# A nanobody against a Planctomycetales SRPBCC domain-containing protein

This site mixes aromatic rings, prolines and aliphatic side chains with charged and polar groups, spread over helices, strands and loops. A binder has to cover the greasy parts without stripping water from polar groups that it cannot pair. All structures and binding effects here come from computation, not measurement.

The target is an SRPBCC domain-containing protein from Planctomycetales, possibly one domain of it: MKYMLLIYGNENCWTEEERQACMLESMGVCQDLEAKGKFVAASPLHSVATATSLQIRGGQKLITDGPFAETTEQLGGYYIIDVDDLDEALEIAARLPPAKKGTVEIRPVFDVARVSEVSDCDIVSSRELKFSREEVFAAIADPERLARWWGPAGFTNTFHEFDFHPGGNWRFIMHGPDGKDYENHNVFESIVRPDLISLQHVCPPQFHMTMTLTALLNGGTRIHWRQRFADAQIRNAVAKFAGDANEQNFDRLTAELQRGADGSAD

The starting nanobody is: EVQLVESGGGLVQAGGSLRLSCAASGSISNFALSRWYRQAPGKQRELVASILDDGKTDYVDSVKGRFTISRDNAENTLYLQMNSLKPEDTAVYYCWDLDTGGFLREYWGQGTQVTVSS

A model of the two together, with the target as the first chain:
Amino acid sequence: MKYMLLIYGNENCWTEEERQACMLESMGVCQDLEAKGKFVAASPLHSVATATSLQIRGGQKLITDGPFAETTEQLGGYYIIDVDDLDEALEIAARLPPAKKGTVEIRPVFDVARVSEVSDCDIVSSRELKFSREEVFAAIADPERLARWWGPAGFTNTFHEFDFHPGGNWRFIMHGPDGKDYENHNVFESIVRPDLISLQHVCPPQFHMTMTLTALLNGGTRIHWRQRFADAQIRNAVAKFAGDANEQNFDRLTAELQRGADGSAD
Amino acid sequence: EVQLVESGGGLVQAGGSLRLSCAASGSISNFALSRWYRQAPGKQRELVASILDDGKTDYVDSVKGRFTISRDNAENTLYLQMNSLKPEDTAVYYCWDLDTGGFLREYWGQGTQVTVSS
Repeated sequence: MKYMLLIYGNENCWTEEERQACMLESMGVCQDLEAKGKFVAASPLHSVATATSLQIRGGQKLITDGPFAETTEQLGGYYIIDVDDLDEALEIAARLPPAKKGTVEIRPVFDVARVSEVSDCDIVSSRELKFSREEVFAAIADPERLARWWGPAGFTNTFHEFDFHPGGNWRFIMHGPDGKDYENHNVFESIVRPDLISLQHVCPPQFHMTMTLTALLNGGTRIHWRQRFADAQIRNAVAKFAGDANEQNFDRLTAELQRGADGSAD
Repeated sequence: EVQLVESGGGLVQAGGSLRLSCAASGSISNFALSRWYRQAPGKQRELVASILDDGKTDYVDSVKGRFTISRDNAENTLYLQMNSLKPEDTAVYYCWDLDTGGFLREYWGQGTQVTVSS
């Protein structure tokens, strides 16, 4: 999992000698992390005196000198690391010299590359919905709702397990219109409310799935599905049918969202 | 229900040939993708050959020019013709099929032993 370490400090609390020593020690930490395969990126920033802030309100630009956030500690740099969990990220942050005079803010990085990058192994589908991200996310996060709309047309579901958290199991049976039962087992990987759900489909045939919710200017949502298969041959075989199946599934999601709006009145 | 049953394995001298067969039970005539895998002792299962429903084939480099995958749709049977066999080809060979007709489902055979002696 990737974390960003945001380095905050008071620019006036460092001598030039201290700043140079901090940079050298920080380079040593970066080299150690790189040797262990845990380093992604790092850079110091120039002083906040070089900052420019932009806002747009009602179509009007407001440009000001300096940082947007006026604080006693200023953003002076960043790291991106790839580690197992937050506890490991905290251990690395504690090794950074700026932690002793300032603050290191640790935030998980949203994995846009896993969501937006398309490969020969991917099936990608999207729909624009007239519901907020929170409304769409709620239709995924509620097992009773999800069981009503999940799958192509004519499929129904029996959920056995739905642990909606990273590492949680989603075990269920899809009942096909052909009268056949399809056992399914997913393991949730990332859940970032209300934007992202990713999971590993661990029963054969295996695939990784990412669902991304993007706000539209009209208050609606674009839902984007990426299904990543083991290889391009499997992807191409599935793609003959998956486009129509995913469109049917989006129709069922839309109907569920509409029922939620009407059902609150009913 | 589809079941896959391999046959044609056995002991063969290096440089010899074998033809593996994989018969599918049931009336599935349009598998989207079929494959042979093999697993040598102490190793992970590896892909050997693939055939798509349009007849396009692909092979792992170590068997190119020696092995030929084919399918008889009338008999629902997948084949692997193995020529110029080497001791390194010694493994359990598994057939595999991907069915996309109702929903996604894959099927595995039980495996057949191939042993190549020097």

Numbering runs sequentially along each chain, not by an antibody scheme. Mutations are always in the nanobody, and each mutant is compared with the working design, the best so far.

## CDR1, CDR3 and the patch around target Tyr182

The first mutant pairs Arg35 to Lys in CDR1 with Phe103 to Ile in CDR3, and it comes out behind in the prediction. Lysine keeps the salt bridge to target Asp231 and the hydrogen bond to Gln233 but loses arginine's packing on Ile234. Isoleucine still meets target Phe155, Met174 and Tyr182, but gives up Pro152 and a backbone hydrogen bond to Tyr182. Either loss could be responsible.

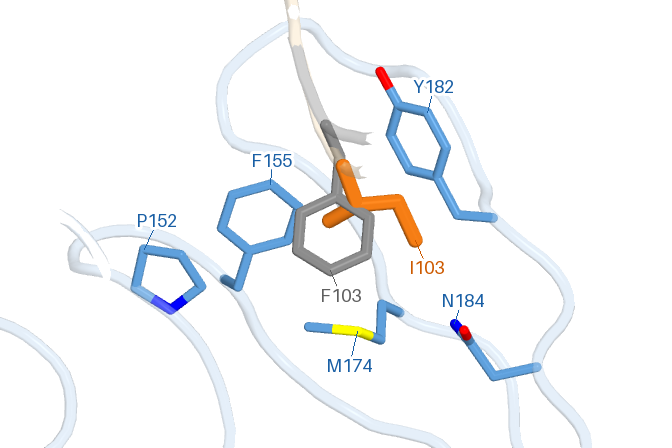
Phe103 to Ile beside target Pro152, Phe155, Met174 and Tyr182, with the old side chain gray, the new one orange and target residues blue. These views use one predicted model apiece and draw its polar contacts as dashes; the text goes by what most predictions agree on, which may be fewer bonds.

Phe103 to Tyr with Arg105 to Gln comes out ahead in the prediction and becomes the working design. Tyrosine keeps phenylalanine's packing partners and adds target Phe241, which the neighboring Leu104 now also reaches. Gln105 still lies against target Tyr182. The old hydrogen bonds to target Tyr182 and Asp181 disappear, so broader packing plausibly outweighs them, though neither mutation can be credited alone.

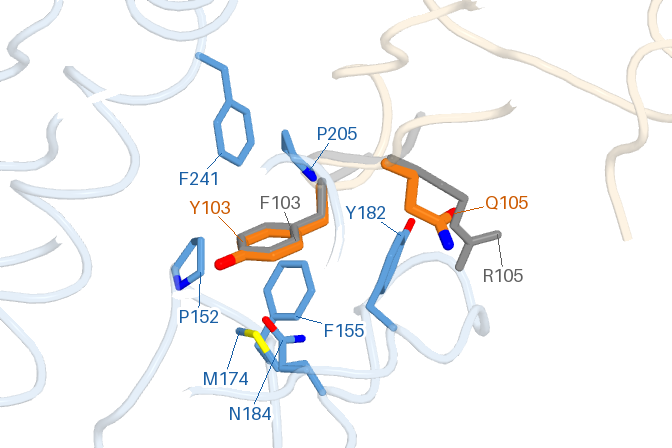
Phe103 to Tyr and Arg105 to Gln with target Phe155, Met174, Tyr182 and Phe241.

Combining Ala32 to Gly and Leu33 to Val in CDR1 with Tyr103 to Ile puts the mutant far behind in the prediction. Gly32 only grazes target Ala237, Val33 loses target Ile234, and Ile103 misses target Pro152 and Phe241. Each side chain shrinks, and new contacts elsewhere apparently do not replace the lost hydrophobic cover.

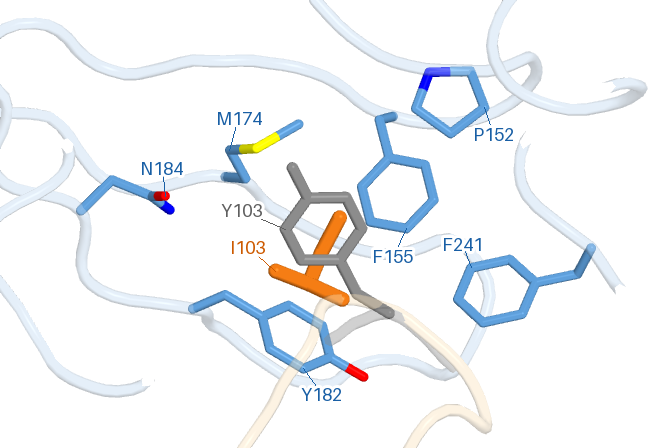
Tyr103 to Ile among target Pro152, Phe155, Met174, Tyr182 and Phe241.

## The helical face around target Gln233

The prediction places Arg35 to His, made with Thr100 to Val in CDR3, far behind. No reliable bound arrangement emerges, so the new contacts are unknown. Histidine is shorter than arginine and usually neutral, making it a doubtful partner for target Asp231. Valine is about the size of the threonine that lies on target Phe241, so suspicion falls more on position 35.

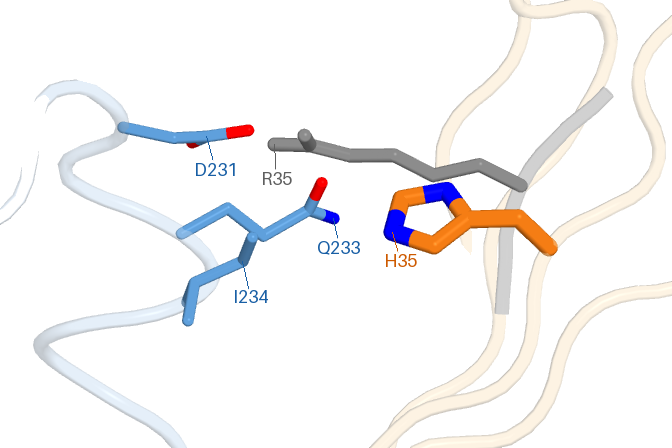
Arg35 to His near target Asp231, Gln233 and Ile234.

A mutant carrying Ser50 to Asn in CDR2, Thr100 to Arg and Leu104 to Asp comes out far behind in the prediction. Its placement on the target is also uncertain. Charges now replace side chains that rested on hydrophobic target residues: Phe241 for Thr100, and Pro205, Val238 and Phe241 for Leu104. Burying them would probably be costly.

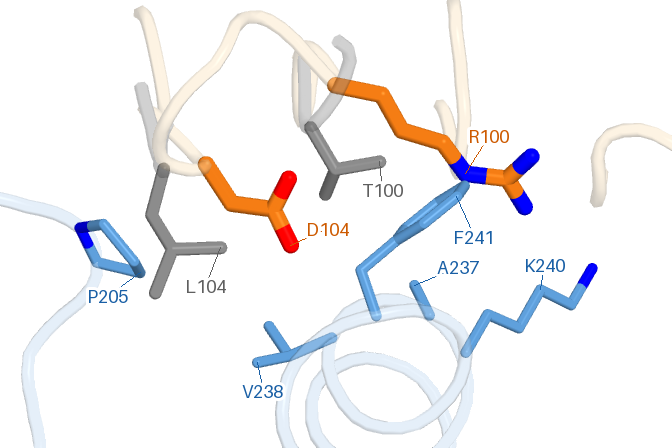
Thr100 to Arg and Leu104 to Asp near target Pro205, Val238 and Phe241.

Ser50 to Asn together with Gly102 to Tyr in CDR3 falls behind in the prediction. Asn50 loses serine's hydrogen bond to target Gln233, although the binder's Asp58 picks one up. Tyr102 lies on target Pro177 and Asp178, while Tyr103 trades target Pro152 and Phe241 for Asn184. The added bulk may push its neighbor out of place.

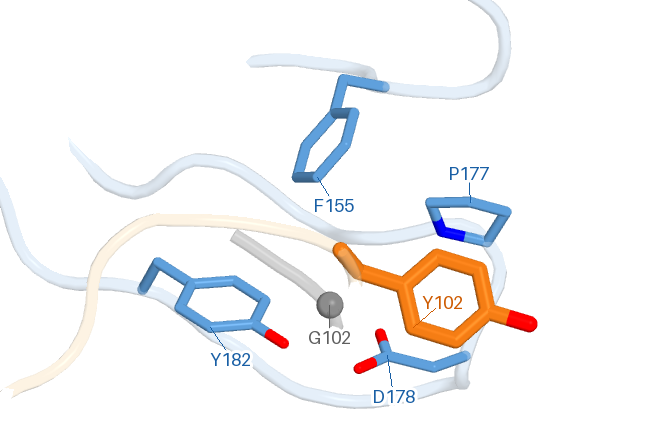
Gly102 to Tyr with target Phe155, Pro177, Asp178 and Tyr182.

On its own, Ser50 to Tyr comes out behind in the prediction. The ring packs against target Gln233 instead of hydrogen bonding to it, and Tyr103 loses target Phe241. Serine's short reach seems to suit this glutamine, since neither larger replacement is seen to keep the bond.

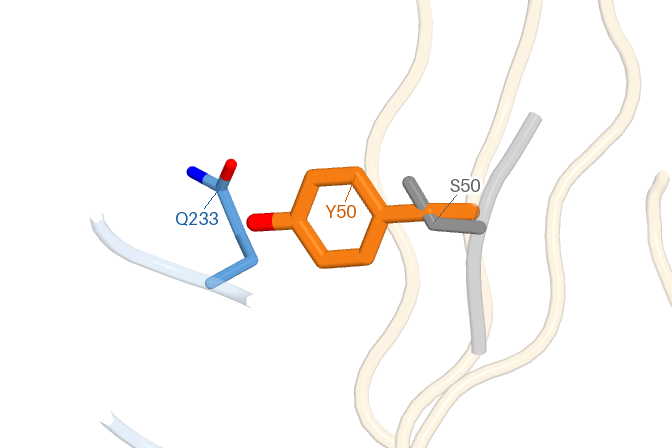
Ser50 to Tyr beside target Gln233.

## CDR3 between target Met174 and Pro204

Leu104 to Gly lands far behind in the prediction. Leucine spans target Pro205, Val238 and Phe241, whereas glycine only brushes Pro205. This single mutation marks position 104 as a likely anchor: removing its side chain uncovers hydrophobic surface and may also loosen the loop.

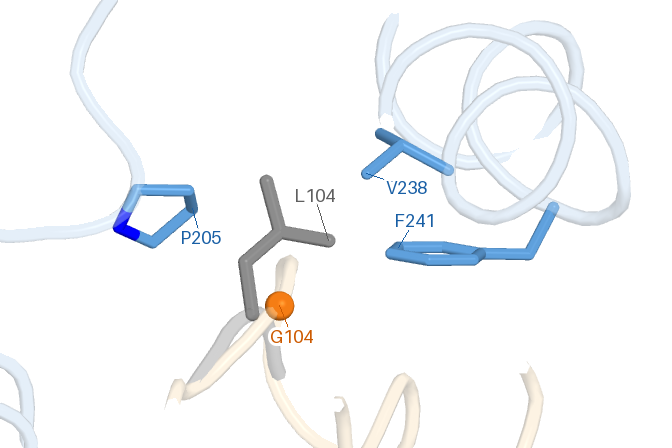
Leu104 to Gly with target Pro205, Val238 and Phe241.

With Tyr103 to Lys, the mutant comes out behind in the prediction. Lysine's carbon chain still lies on target Phe155, Met174 and Tyr182, and it gains hydrogen bonds to Asn184 and His201. However, it loses target Pro152 and Phe241, and Leu104 slips off Phe241 too. As with isoleucine, a narrower side chain seems unable to cover what a ring covers.

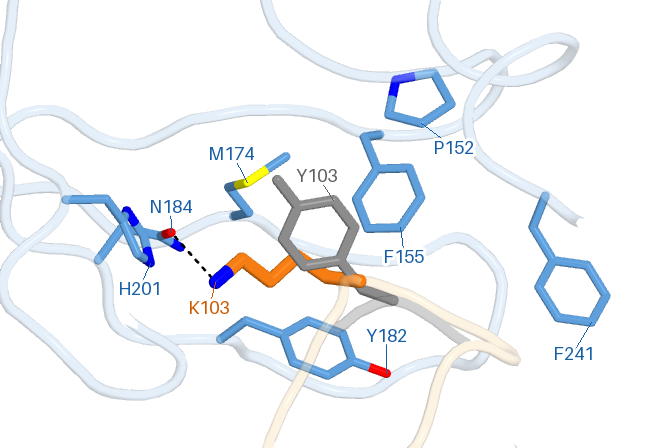
Tyr103 to Lys among target Phe155, Tyr182, Asn184, His201 and Phe241.

Glu106 to Ala moves ahead in the prediction and is carried forward as the working design. Glutamate lay on target Pro204 and Pro205 with no salt bridge. Alanine keeps that packing and adds a backbone-to-backbone hydrogen bond with Pro204. Leu104 also reaches target Phe229, and the backbone of Ser27 in CDR1 bonds to target Lys180. Shedding an unpaired charge probably lets the loop settle closer.

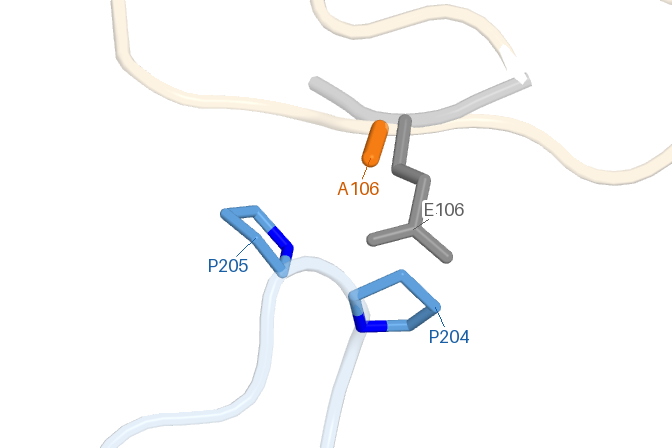
Glu106 to Ala against target Pro204 and Pro205.

## The rim near target Ala237 and Lys240

Ala32 to Phe plus Gly102 to Leu comes out behind in the prediction. Both enlarge side chains that made little contact: Phe32 reaches target Lys240, and Leu102 meets target Phe155, Pro177 and Asp178. Yet Ser27 loses its bond and Tyr103 leaves target Phe241, as it did beside Tyr102. The gains at the rim may come at the center's expense.

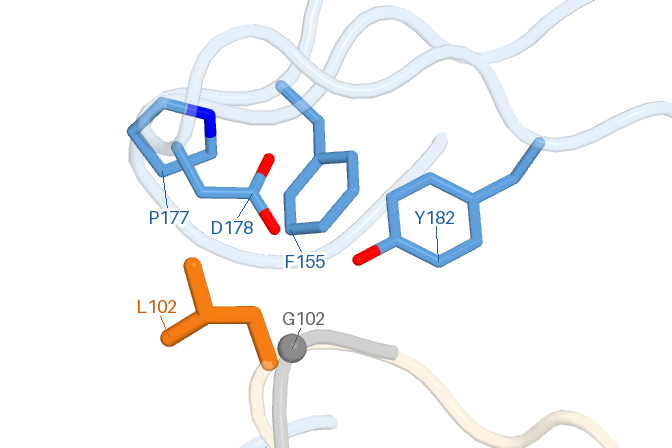
Gly102 to Leu with target Phe155, Pro177, Asp178 and Tyr182.

Ala32 to Lys finishes about level in the prediction and is not kept. Like alanine, lysine hardly meets target Ala237. The Ser27 bond and the salt bridge from the binder's Asp53 to target Lys240 both vanish, which suggests that neither contributes much.

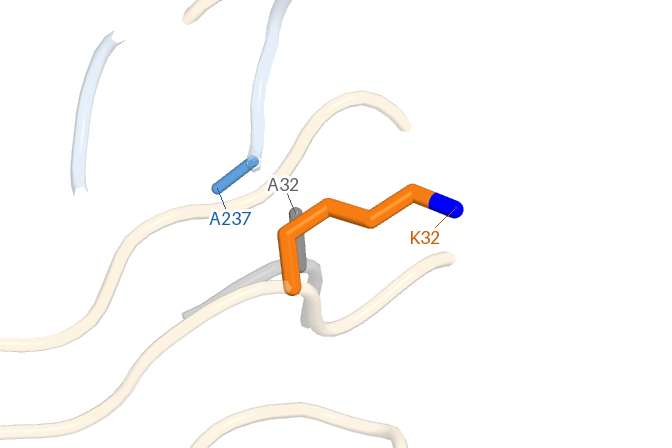
Ala32 to Lys near target Ala237.

Ala32 to Phe, joined by Leu98 to Ile and Tyr107 to Trp in CDR3, trails in the prediction. Phe32 packs on target Ala237 and Lys240, Ile98 keeps leucine's contact with target Pro205, and Trp107 skims target Pro204, where tyrosine had no lasting contact. The Ser27 bond and Tyr103's contact with target Phe241 are lost again. Phe32 is common to both mutants with this pattern, but is never tested alone.

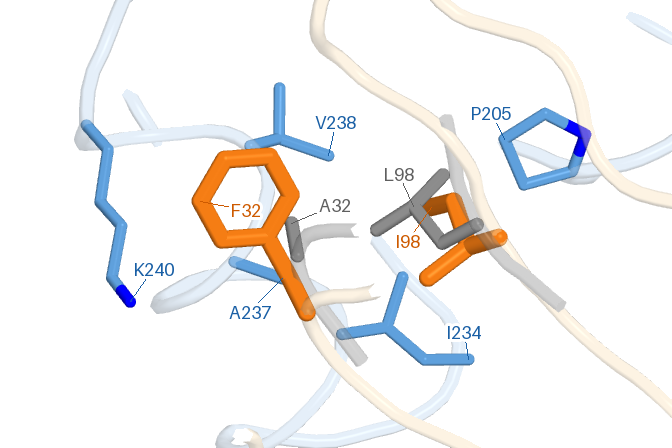
Leu98 to Ile and Ala32 to Phe with target Pro205, Ala237 and Lys240.

## CDR3 along the target's loops

The single mutation Ala106 to Pro comes out far behind in the prediction. Proline has no backbone NH to donate, and the hydrogen bond with target Pro204 goes, along with packing on Pro205. The disturbance spreads: Trp96 loses target Ile234, Tyr103 loses Pro152, and Leu104 loses Phe229. Backbone geometry here appears to position much of CDR3.

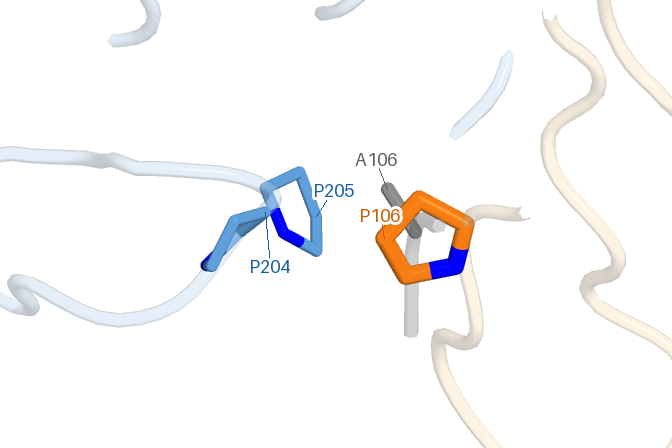
Ala106 to Pro beside target Pro204 and Pro205.

Gly102 to Asn with Ala106 to Arg ends far behind in the prediction. The complex is too uncertain for contacts to explain the result. Arginine restores a long, charged side chain beside the target's prolines, which would fit alanine's advantage over glutamate, but Asn102 may share the blame.

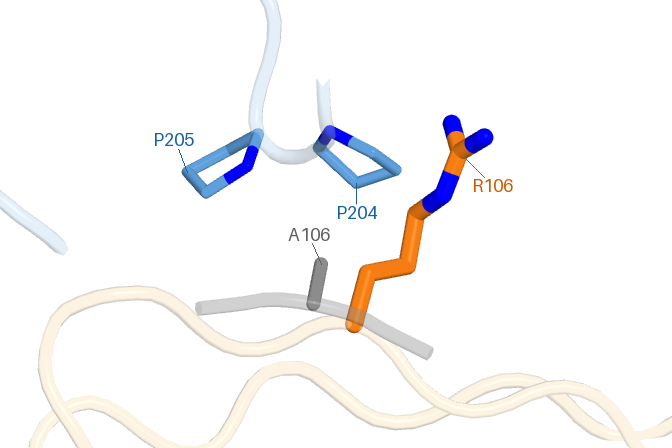
Ala106 to Arg near target Pro204 and Pro205.

Thr100 to Val, Gly102 to Ala and Leu104 to Phe together come out ahead in the prediction, giving a new working design. Val100 stays on target Phe241, with a methyl in place of a hydroxyl. Ala102 packs on target Phe155 and Asp178 without displacing Tyr103. Phe104 keeps leucine's partners and adds target Phe207, while the binder's Asp99 gains a salt bridge to target Lys180. Fuller hydrophobic packing is a plausible cause, though no mutation is isolated. Valine's presence here also points toward His35 as the trouble in their earlier pairing.

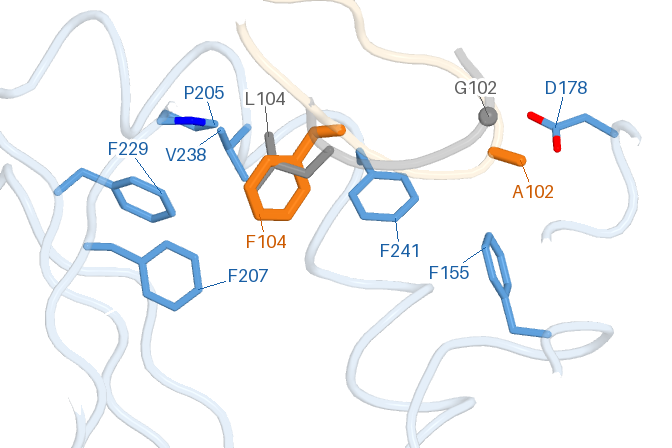
Leu104 to Phe and Gly102 to Ala with target Phe155, Asp178, Phe207, Phe229 and Phe241.

## The whole interface

This mutant is the best overall, far ahead of the start in the prediction and with a confidently modelled interface. It carries Val100, Ala102, Tyr103, Phe104, Gln105 and Ala106, all in CDR3.

Its sequence is: EVQLVESGGGLVQAGGSLRLSCAASGSISNFALSRWYRQAPGKQRELVASILDDGKTDYVDSVKGRFTISRDNAENTLYLQMNSLKPEDTAVYYCWDLDVGAYFQAYWGQGTQVTVSS

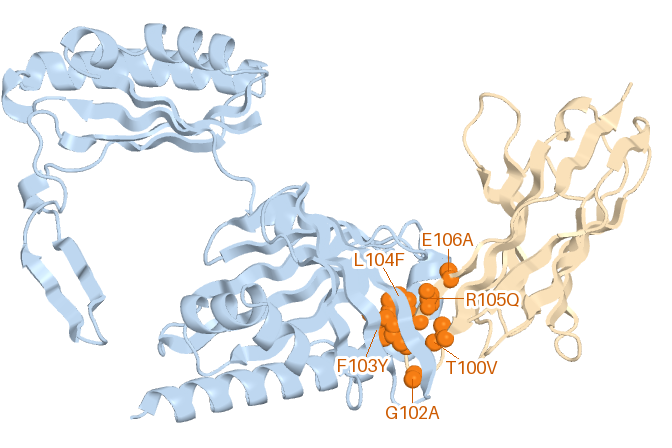
The final complex, with the target pale blue, the binder pale orange and side chains that differ from the start as orange spheres.

## What this target wants from a binder

The predictions favor adjacent large hydrophobic side chains in CDR3. Position 103 suits an aromatic ring, with tyrosine spanning target Pro152, Phe155, Met174, Tyr182 and Phe241. Position 104 needs nonpolar bulk, with phenylalanine covering target Pro205, Phe207, Phe229, Val238 and Phe241. Around them, small residues are preferred: valine or threonine at 100, alanine or glycine at 102, and alanine at 106, its backbone free to bond with target Pro204.

On the helical face, the predictions favor keeping Arg35 for target Asp231 and Gln233, Ser50 for Gln233, and Leu33 and Trp96 over Ile234, although only Ser50 is tested alone. They argue against charge on the hydrophobic patches, glycine at 104, proline at 106, and large rim residues that add contacts while Tyr103 loses its hold on target Phe241.